# A minibinder for the helical face of RidA

The target is RidA from Pseudomonadota, an enamine deaminase that clears reactive intermediates of amino acid metabolism. The site is a mostly helical surface mixing nonpolar and charged side chains, and a 69-residue minibinder meets it with four strands and their loops.

Target sequence: MLQAINPPGATIPGISQAIRVESGQPLYLSGHVPFDAHGNVVGTDHAMQLDQVFRNIAATLYAAGVGFESVARLTLYVRDFDASLLPQIREVRDRWINTACPPASALVGVASLFRPDVLVEVDAFAVVPAAT

Starting binder: DDYFKMIDIKPSENLSILIIITLLKGRVTVSVFIRYKGRYYEFEFSDLDDPGEAEELGRKAVKEFIAKQ

Predicted complex (target, then binder):
Amino acid sequence: MLQAINPPGATIPGISQAIRVESGQPLYLSGHVPFDAHGNVVGTDHAMQLDQVFRNIAATLYAAGVGFESVARLTLYVRDFDASLLPQIREVRDRWINTACPPASALVGVASLFRPDVLVEVDAFAVVPAAT
Amino acid sequence: DDYFKMIDIKPSENLSILIIITLLKGRVTVSVFIRYKGRYYEFEFSDLDDPGEAEELGRKAVKEFIAKQ
């Protein structure tokens, strides 16, 4: 299904340099935001919002019949990004991802997200086993 | 202080259950995701005090869901 590809010496915990999709069908996830079931933003800081975003991604993946083991790529969009946020962002991310085969990943600081109270958004690419 | 547990159960081909318990910065949450006969259901409980009680609540929600089917 997914194969991590890391050149020698390029391994970074929680990230693969590339993911090769070997089989299955593509599943493109929209950017997820830290909304609860009522559309309210959960958490006032980056770590709490990111945890809710991953929880919402888990729900979407599960509705599609897969889990984080099927995630090939993540892109994190972070408002008000500062390097001091990296440890908490990595800690939250690494709870949710498949650390045995971590997604290809990018983190991008952005000027704004679509609501003033949203600090983080994550989109993803995953692969679903072919239906029989 | 922080806590994360994911419980993935597949009792049959037509029933899949995922329970996720988190504690982050004092907030305890449990999410329950169920796929049953091609349909998707979810339950979430927040503002809990303890991850162990959150797990028991999540498992109880699963038992109650199954009993109603």
């Amino acid at each position: 299904m997914l194969q991590a590809i890391n050149p020698p010496g390029a391994t970074i915990p929680g990230i693969s340099q590339a993911i090769r999709v070997e089989s299955g069908q593509p599943l493109y996830l929209s950017g997820h935001v830290p909304f609860d079931a009522h559309g309210n933003v959960v958490g006032t800081d980056h770590a709490m919002q990111l945890d809710q975003v991953f929880r919402n991604i888990a729900a979407t993946l599960y509705a599609a019949g897969v889990g984080f083991e099927s995630v090939a790529r993540l892109t994190l969009y972070v408002r008000d990004f500062d390097a001091s946020l990296l440890p908490q962002i990595r800690e939250v991310r690494d709870r949710w991802i498949n650390t045995a085969c971590p997604p290809a990943s990018a983190l991008v600081g952005v000027a704004s997200l679509f609501r003033p109270d949203v600090l983080v958004e994550v989109d993803a690419f995953a692969v679903v086993p072919a239906a029989t | 202080d922080d806590y994360f547990k994911m419980i993935d159960i597949k009792p049959s081909e037509n029933l899949s259950i995922l329970i996720i318990i988190t504690l982050l910065k004092g907030r305890v949450t449990v999410s329950v995701f169920i796929r049953y006969k091609g349909r998707y259901y979810e339950f979430e409980f927040s503002d809990l005090d303890d991850p162990g009680e959150a797990e028991e609540l999540g498992r109880k929600a699963v038992k109650e869901f199954i009993a109603k089917q």

All structures and effects described here come from computation, not from experiment. Each round makes one or two swaps in the working design, the best binder so far, and they are kept only if predicted binding improves.

## The binder's loops and their neighbours

Round 1 swaps lysine 25 to aspartate. This loop lysine lies against the target's Met48 and forms a salt bridge with its Asp45. According to the prediction, the variant binds worse than the starting design. It has no reliable placement on the target, plausibly because aspartate repels Asp45.

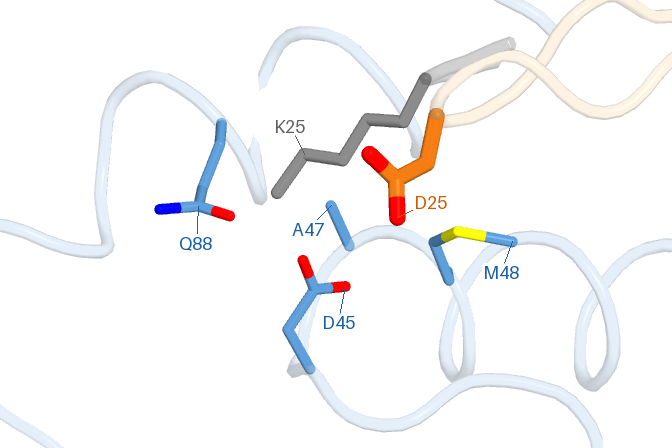
Lysine 25 (old, gray) to aspartate (new, orange), laid onto the earlier pose, with target Asp45, Ala47, Met48 and Gln88 (blue). Dashes in these pictures mark polar contacts in a single prediction; some don't hold up in repeat predictions, and the text doesn't count them.

Round 2 swaps serine 16 to proline, in a loop whose backbone hydrogen-bonds to target Tyr62. The binder's predicted hold tightens. That bond remains, while binder Tyr3 gains a backbone hydrogen bond to target Arg95 and binder Asp2 loses its salt bridge there. Proline may help by stiffening the loop, and it joins the working design.

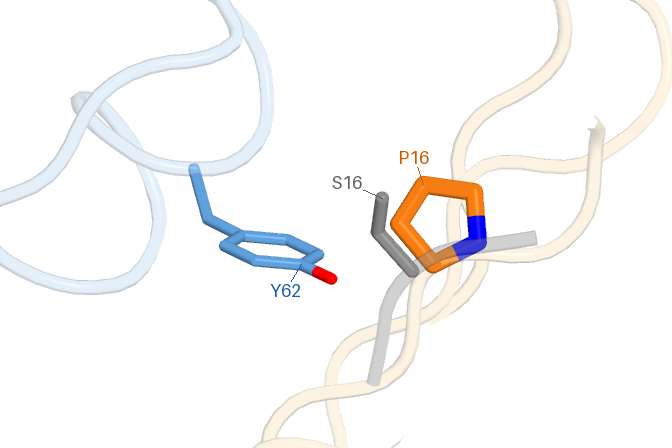
Serine 16 to proline, with target Tyr62.

Round 3 swaps leucine 23 to lysine and lysine 25 to arginine. The Leu23 backbone bonds to target Arg95, and Lys25 meets target Asp45 and Met48. The modelled interaction benefits. Those contacts persist, and Arg25 adds a hydrogen bond to target Gln88. Its broad guanidinium group may be the reason, although neither swap is tested alone. Both are carried forward.

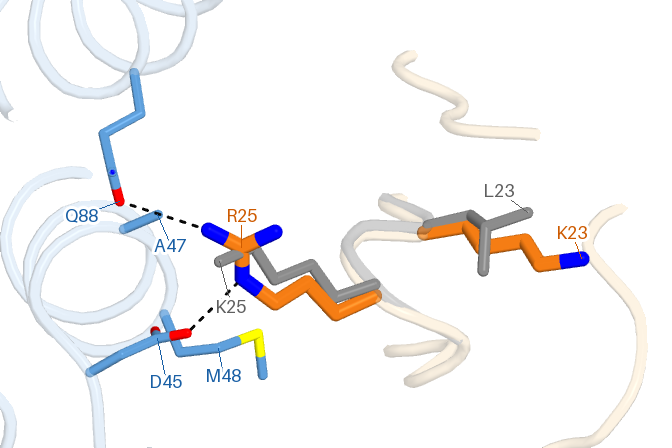
Leucine 23 to lysine and lysine 25 to arginine, with target Asp45, Ala47, Met48 and Gln88.

## Strands facing the target's Arg95, Met48 and Tyr62

Round 4 swaps phenylalanine 4 to tyrosine and glutamate 42 to valine. Phe4, on the first strand, rests on target Arg95 and Trp96; Glu42, on the fourth, grazes target Ala59. Against the working design, computed binding is judged far worse. No dependable complex emerges. Burying the tyrosine hydroxyl may be costly, but valine could also be responsible.

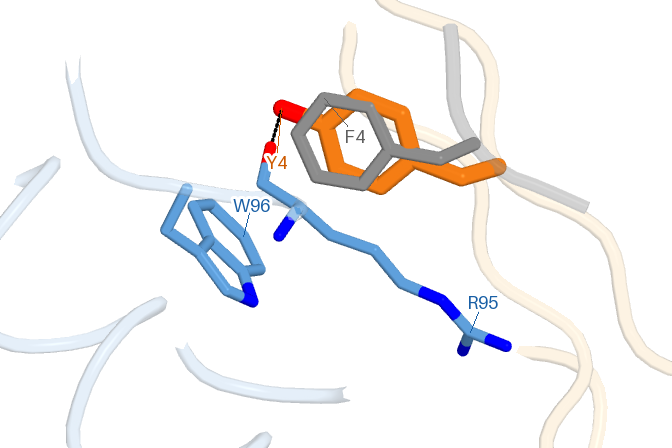
Phenylalanine 4 to tyrosine, with target Arg95 and Trp96.

Round 5 swaps lysine 23 to tryptophan, where the second strand's backbone bonds to target Arg95. The variant is predicted to bind far worse. The bond survives, and binder Leu24 and Tyr40 even gain contacts, so the contacts do not explain the loss.

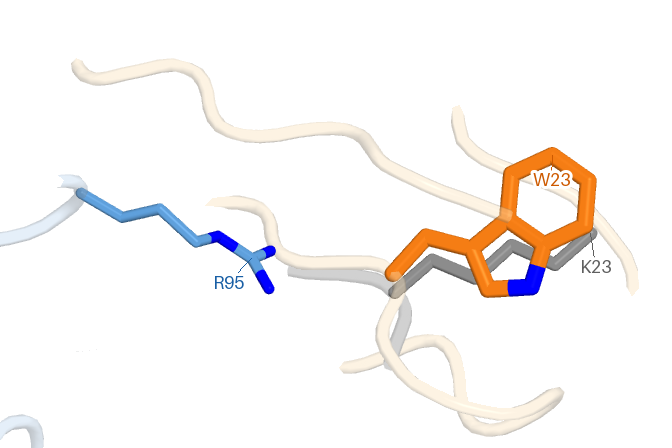
Lysine 23 to tryptophan, with target Arg95.

Round 6 swaps leucine 24 to methionine. On the same strand, Leu24 sits against target Met48 and Asp51. The modelled hold loosens. Met24 keeps Asp51 but trades Met48 for target Ala47 and Val92, and binder Tyr3 loses its backbone bond. Branched leucine may fit this patch better than a flexible chain.

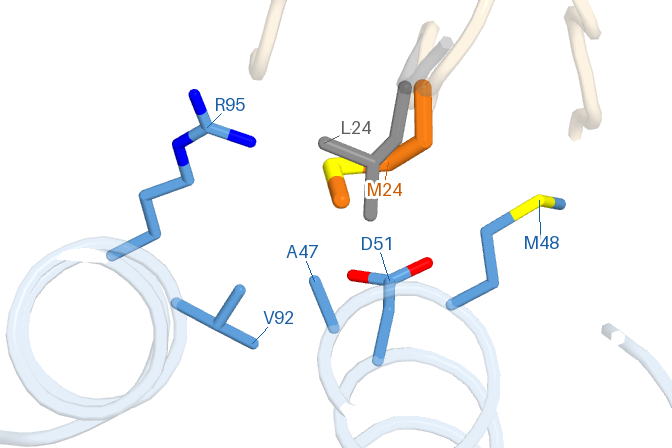
Leucine 24 to methionine, with target Ala47, Met48, Asp51, Val92 and Arg95.

Round 7 swaps isoleucine 17 to asparagine and isoleucine 34 to valine. Ile17 makes a backbone hydrogen bond to target Tyr62, which Ile34 only brushes. The predicted interaction suffers greatly. Asn17 lacks that bond, Val34 remains marginal, and binder Met6 leaves target Trp96. Asparagine is a poor strand former and may unsettle the sheet, though valine's share is unknown.

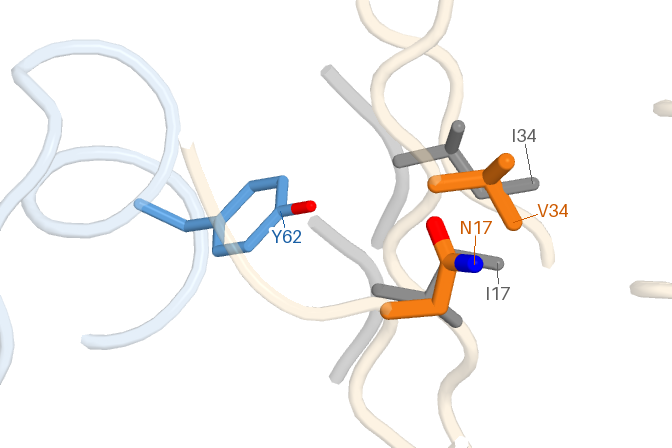
Isoleucine 17 to asparagine and isoleucine 34 to valine, with target Tyr62.

## Around the target's Asp45 and Met48

Round 8 swaps arginine 25 to histidine. The arginine reaches target Asp45, Met48 and Gln88. Computed binding is judged worse. His25 still touches Met48 and hydrogen-bonds to Asp45, but the salt bridge and the Gln88 bond disappear. Together with round 1, this suggests a preference for a long, positive side chain.

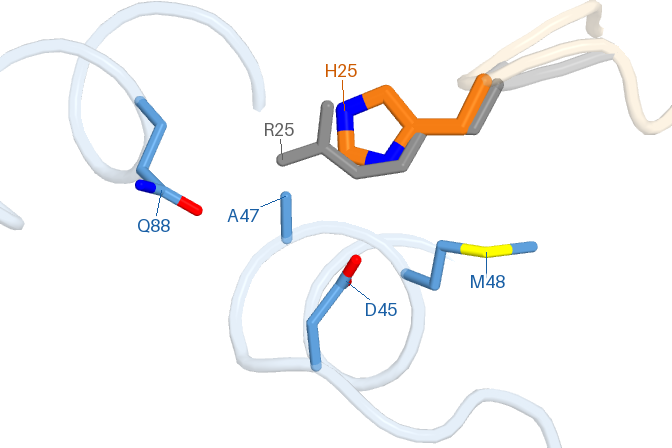
Arginine 25 to histidine, with target Asp45, Ala47, Met48 and Gln88.

Round 9 swaps arginine 27 to methionine and glutamate 44 to lysine. Arg27, on the third strand, leans on target Met48; Glu44, on the fourth, skims target Gln52 and Arg55. The prediction is for much weaker binding. Met27 keeps the Met48 contact and Lys44 bonds to Gln52, but binder Tyr3 and Arg35 lose hydrogen bonds. A positive charge near Arg55 may contribute.

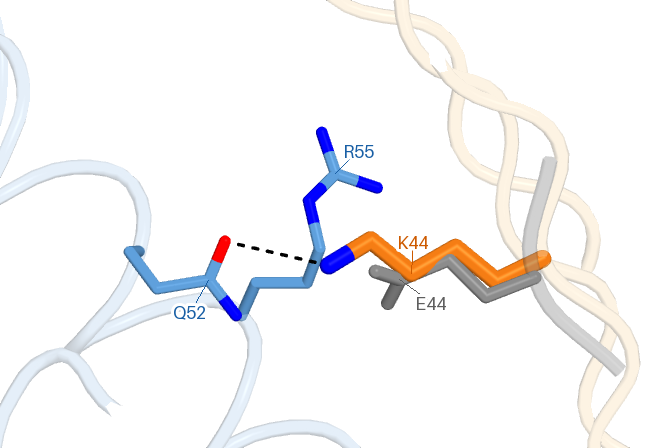
Glutamate 44 to lysine, with target Gln52 and Arg55.

Round 10 swaps proline 16 back to serine and arginine 25 to aspartate. Pro16 bonds through its backbone to target Tyr62, while Arg25 engages target Asp45, Met48 and Gln88. The expected hold loosens sharply, and the binder cannot be placed with confidence. Rounds 1 and 2 suggest that both swaps hurt.

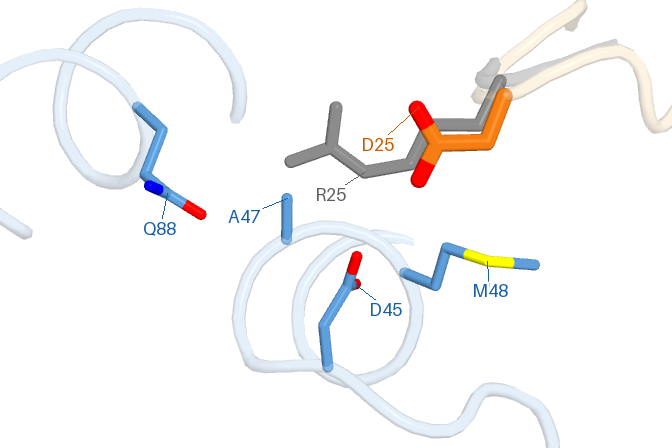
Arginine 25 to aspartate, with target Asp45, Ala47, Met48 and Gln88.

Round 11 swaps proline 16 to aspartate and arginine 27 to lysine, residues that meet target Tyr62 and Met48 respectively. The computed interaction suffers. Both local contacts survive, but binder Tyr3 and Met6 lose theirs with target Arg95 and Trp96. Giving up proline's rigidity is one possible cause.

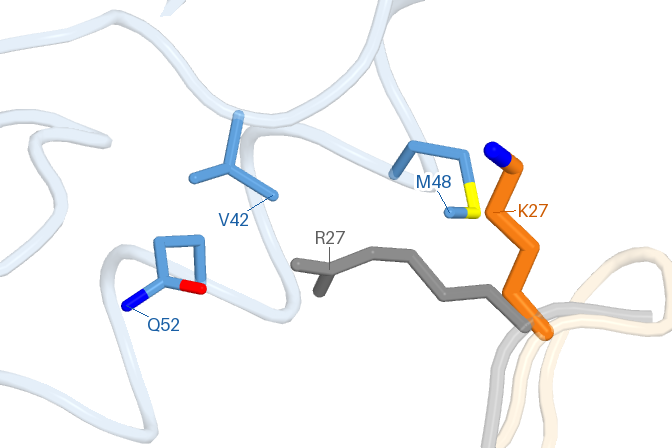
Arginine 27 to lysine, with target Val42, Met48 and Gln52.

## The target helix from Arg55 to Ala63

Round 12 swaps leucine 18 to tyrosine and arginine 35 to leucine. Both original side chains press on target Tyr62, and Arg35 also bonds to its backbone and touches target Gly65. Predicted binding is judged far worse. No trustworthy pose results; crowding at position 18 or the loss of arginine's hydrogen bond could be why.

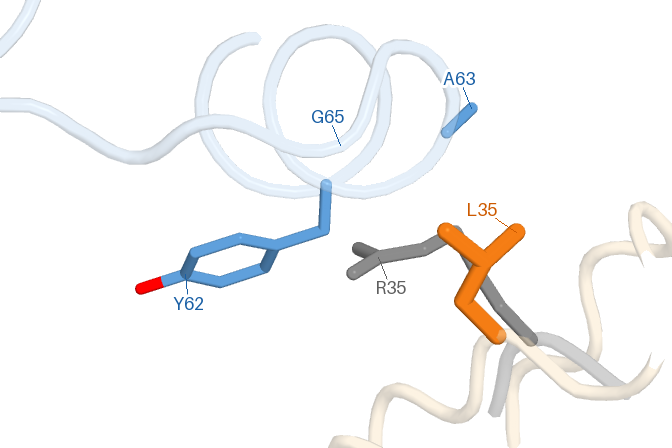
Arginine 35 to leucine, with target Tyr62, Ala63 and Gly65.

Round 13 swaps phenylalanine 4 to proline and phenylalanine 33 to valine. Phe4 lies on target Arg95 and Trp96, and Phe33 covers target Ala58, Ala59 and Tyr62. The variant is expected to bind far worse. Pro4 retains both partners, whereas Val33 reaches only Tyr62. Valine seems too short to cover the alanines, and proline may distort the first strand.

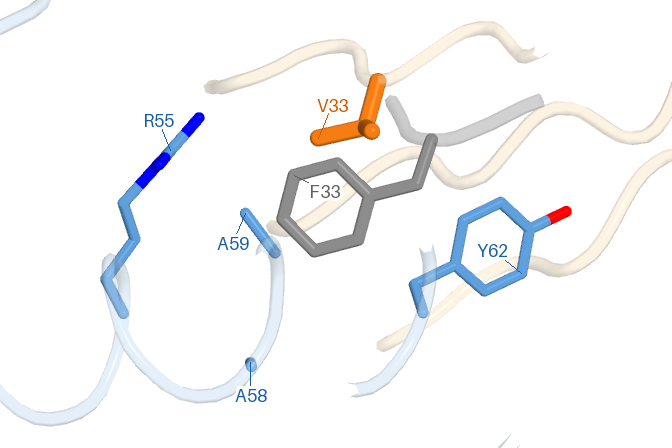
Phenylalanine 33 to valine, with target Arg55, Ala58, Ala59 and Tyr62.

Round 14 swaps arginine 35 to methionine, where the third strand meets target Tyr62 and Gly65. The modelled hold loosens greatly. Met35 touches only target Ala63. Backbone carbonyls at the end of a helix welcome a positive hydrogen-bond donor, a role that arginine probably fills and that methionine and leucine cannot.

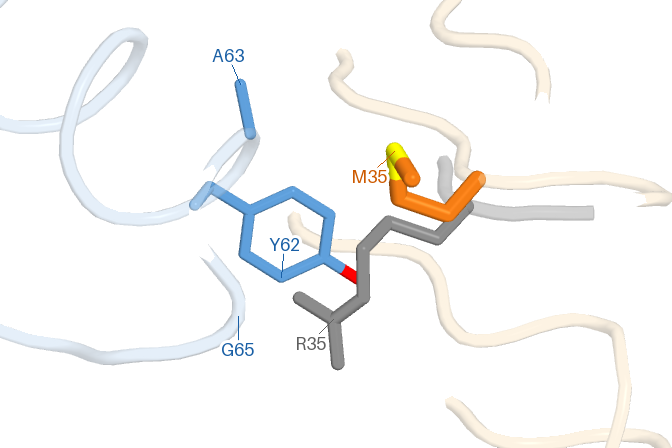
Arginine 35 to methionine, with target Tyr62, Ala63 and Gly65.

Round 15 swaps threonine 29 to glutamine and tyrosine 40 to glutamate. Thr29 rests against target Arg55, and Tyr40, on the fourth strand, against target Tyr62 and Ala63. The predicted interaction suffers badly. Gln29 keeps its contact, but Glu40 loses Tyr62, and binder Phe33 leaves target Ala58. A carboxylate is probably a poor substitute for a ring on this largely nonpolar patch.

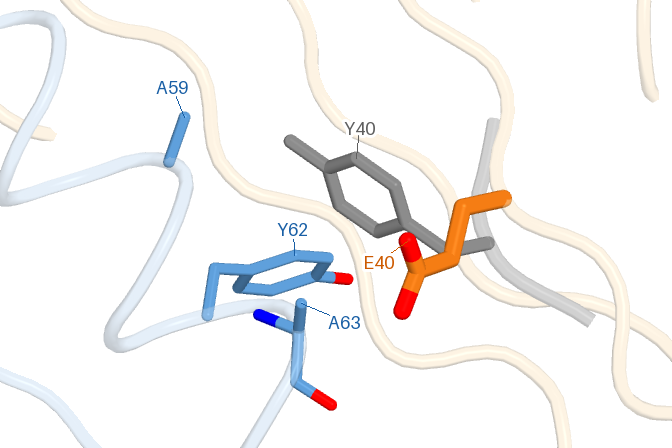
Tyrosine 40 to glutamate, with target Ala59, Tyr62 and Ala63.

Round 16 swaps arginine 27 to tyrosine and tyrosine 40 to phenylalanine. Arg27 touches target Met48, and Tyr40 target Tyr62 and Ala63. Computed binding is judged far better. Those contacts stay, while Tyr27 adds target Val42 and Phe40 adds target Ala59. Wider nonpolar coverage is the likely reason, though the credit cannot be divided. Both swaps enter the working design.

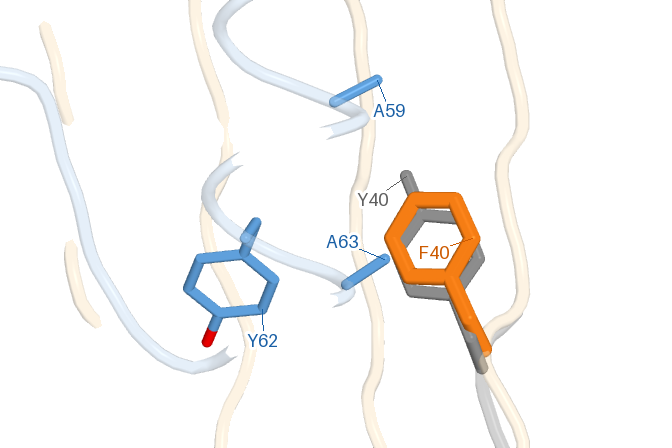
Tyrosine 40 to phenylalanine, with target Ala59, Tyr62 and Ala63.

Round 17 swaps proline 16 to tyrosine and serine 31 to isoleucine. The Pro16 backbone bonds to target Tyr62, and Ser31 hydrogen-bonds to target Arg55. According to the prediction, the variant binds far worse, and its placement is uncertain. Isoleucine lacks serine's hydroxyl and tyrosine lacks proline's rigidity, so either could matter.

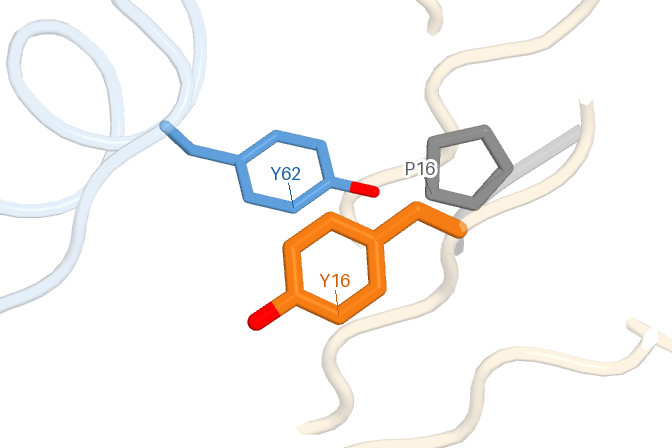
Proline 16 to tyrosine, with target Tyr62.

Round 18 swaps phenylalanine 4 to tyrosine and phenylalanine 33 to isoleucine. Phe4 contacts target Arg95 and Trp96, and Phe33 target Ala58, Ala59 and Tyr62. The computed hold loosens drastically, with no convincing bound arrangement. Rounds 4 and 13 also suggest that phenylalanine suits these positions, but neither is ever changed alone.

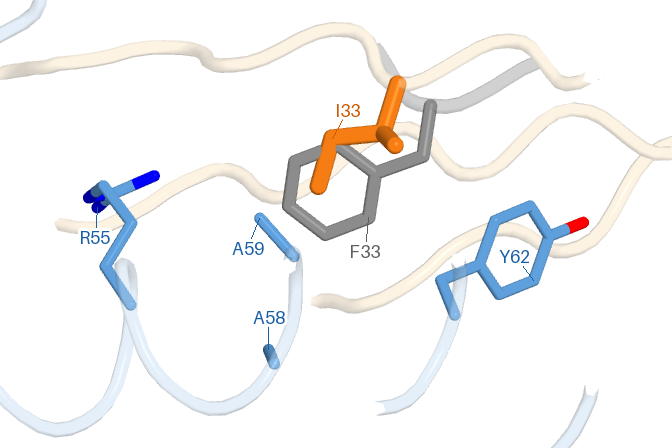
Phenylalanine 33 to isoleucine, with target Arg55, Ala58, Ala59 and Tyr62.

Round 19 swaps leucine 18 to phenylalanine and glutamate 44 to aspartate. Leu18 sits on target Tyr62, while Glu44 lightly touches target Asp36, Gln52 and Arg55. The modelled interaction suffers heavily. Phe18 still meets Tyr62, Asp44 has no lasting contact, and binder Thr22 no longer nestles against Arg55. The larger ring may shift the sheet, but these small changes hardly explain so large a loss.

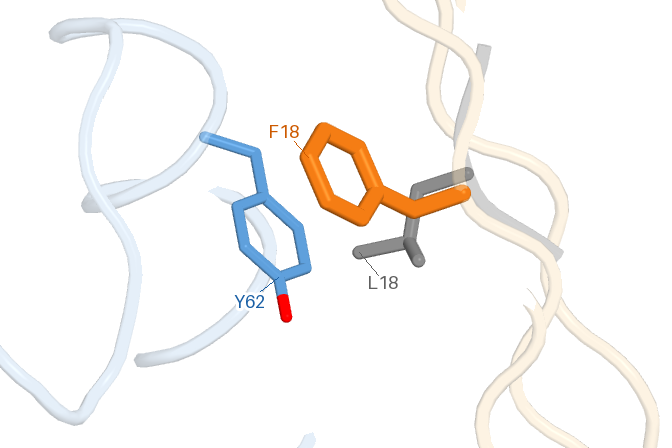
Leucine 18 to phenylalanine, with target Tyr62.

## The whole interface

The best design comes from round 16 and is predicted to bind far better than the start, with a confidently modelled interface. It carries the new residues Pro16, Lys23, Arg25, Tyr27 and Phe40.

Final binder: DDYFKMIDIKPSENLPILIIITKLRGYVTVSVFIRYKGRFYEFEFSDLDDPGEAEELGRKAVKEFIAKQ

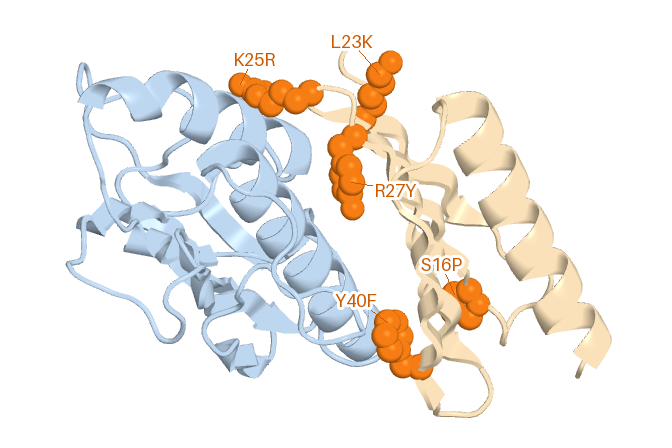
The final complex, with the target pale blue, the binder pale orange and the side chains that differ from the start as orange spheres.

The predictions favor a sheet that covers the target's nonpolar patches. Binder Phe33 and Phe40 lay rings over the target's Tyr62 and neighbouring alanines, with Leu18 alongside. Binder Phe4, Met6 and Ile20 gather on target Trp96. Binder Leu24 and Tyr27 cover target Met48, the tyrosine extending to target Val42.

Polar contacts complete the favored interface. Small hydroxyl side chains at binder positions 22, 29 and 31 meet target Arg55, and binder Arg35 bonds to the backbone of target Tyr62. The binder's own backbone reaches Tyr62 from positions 16 and 17, and target Arg95 from positions 3 and 23. Proline is preferred at binder position 16 and a long, positive residue at 25, although in the final model Arg25 retains only its contact with target Met48.

The predictions argue most directly against giving the binder tryptophan at 23, methionine at 24 or 35, or aspartate or histidine at 25. Less certainly, because the evidence comes from paired swaps, they disfavor replacing its Phe4, Ile17 or Ser31, enlarging Leu18, shrinking Phe33, or placing an acid at 40 or a positive charge at 44.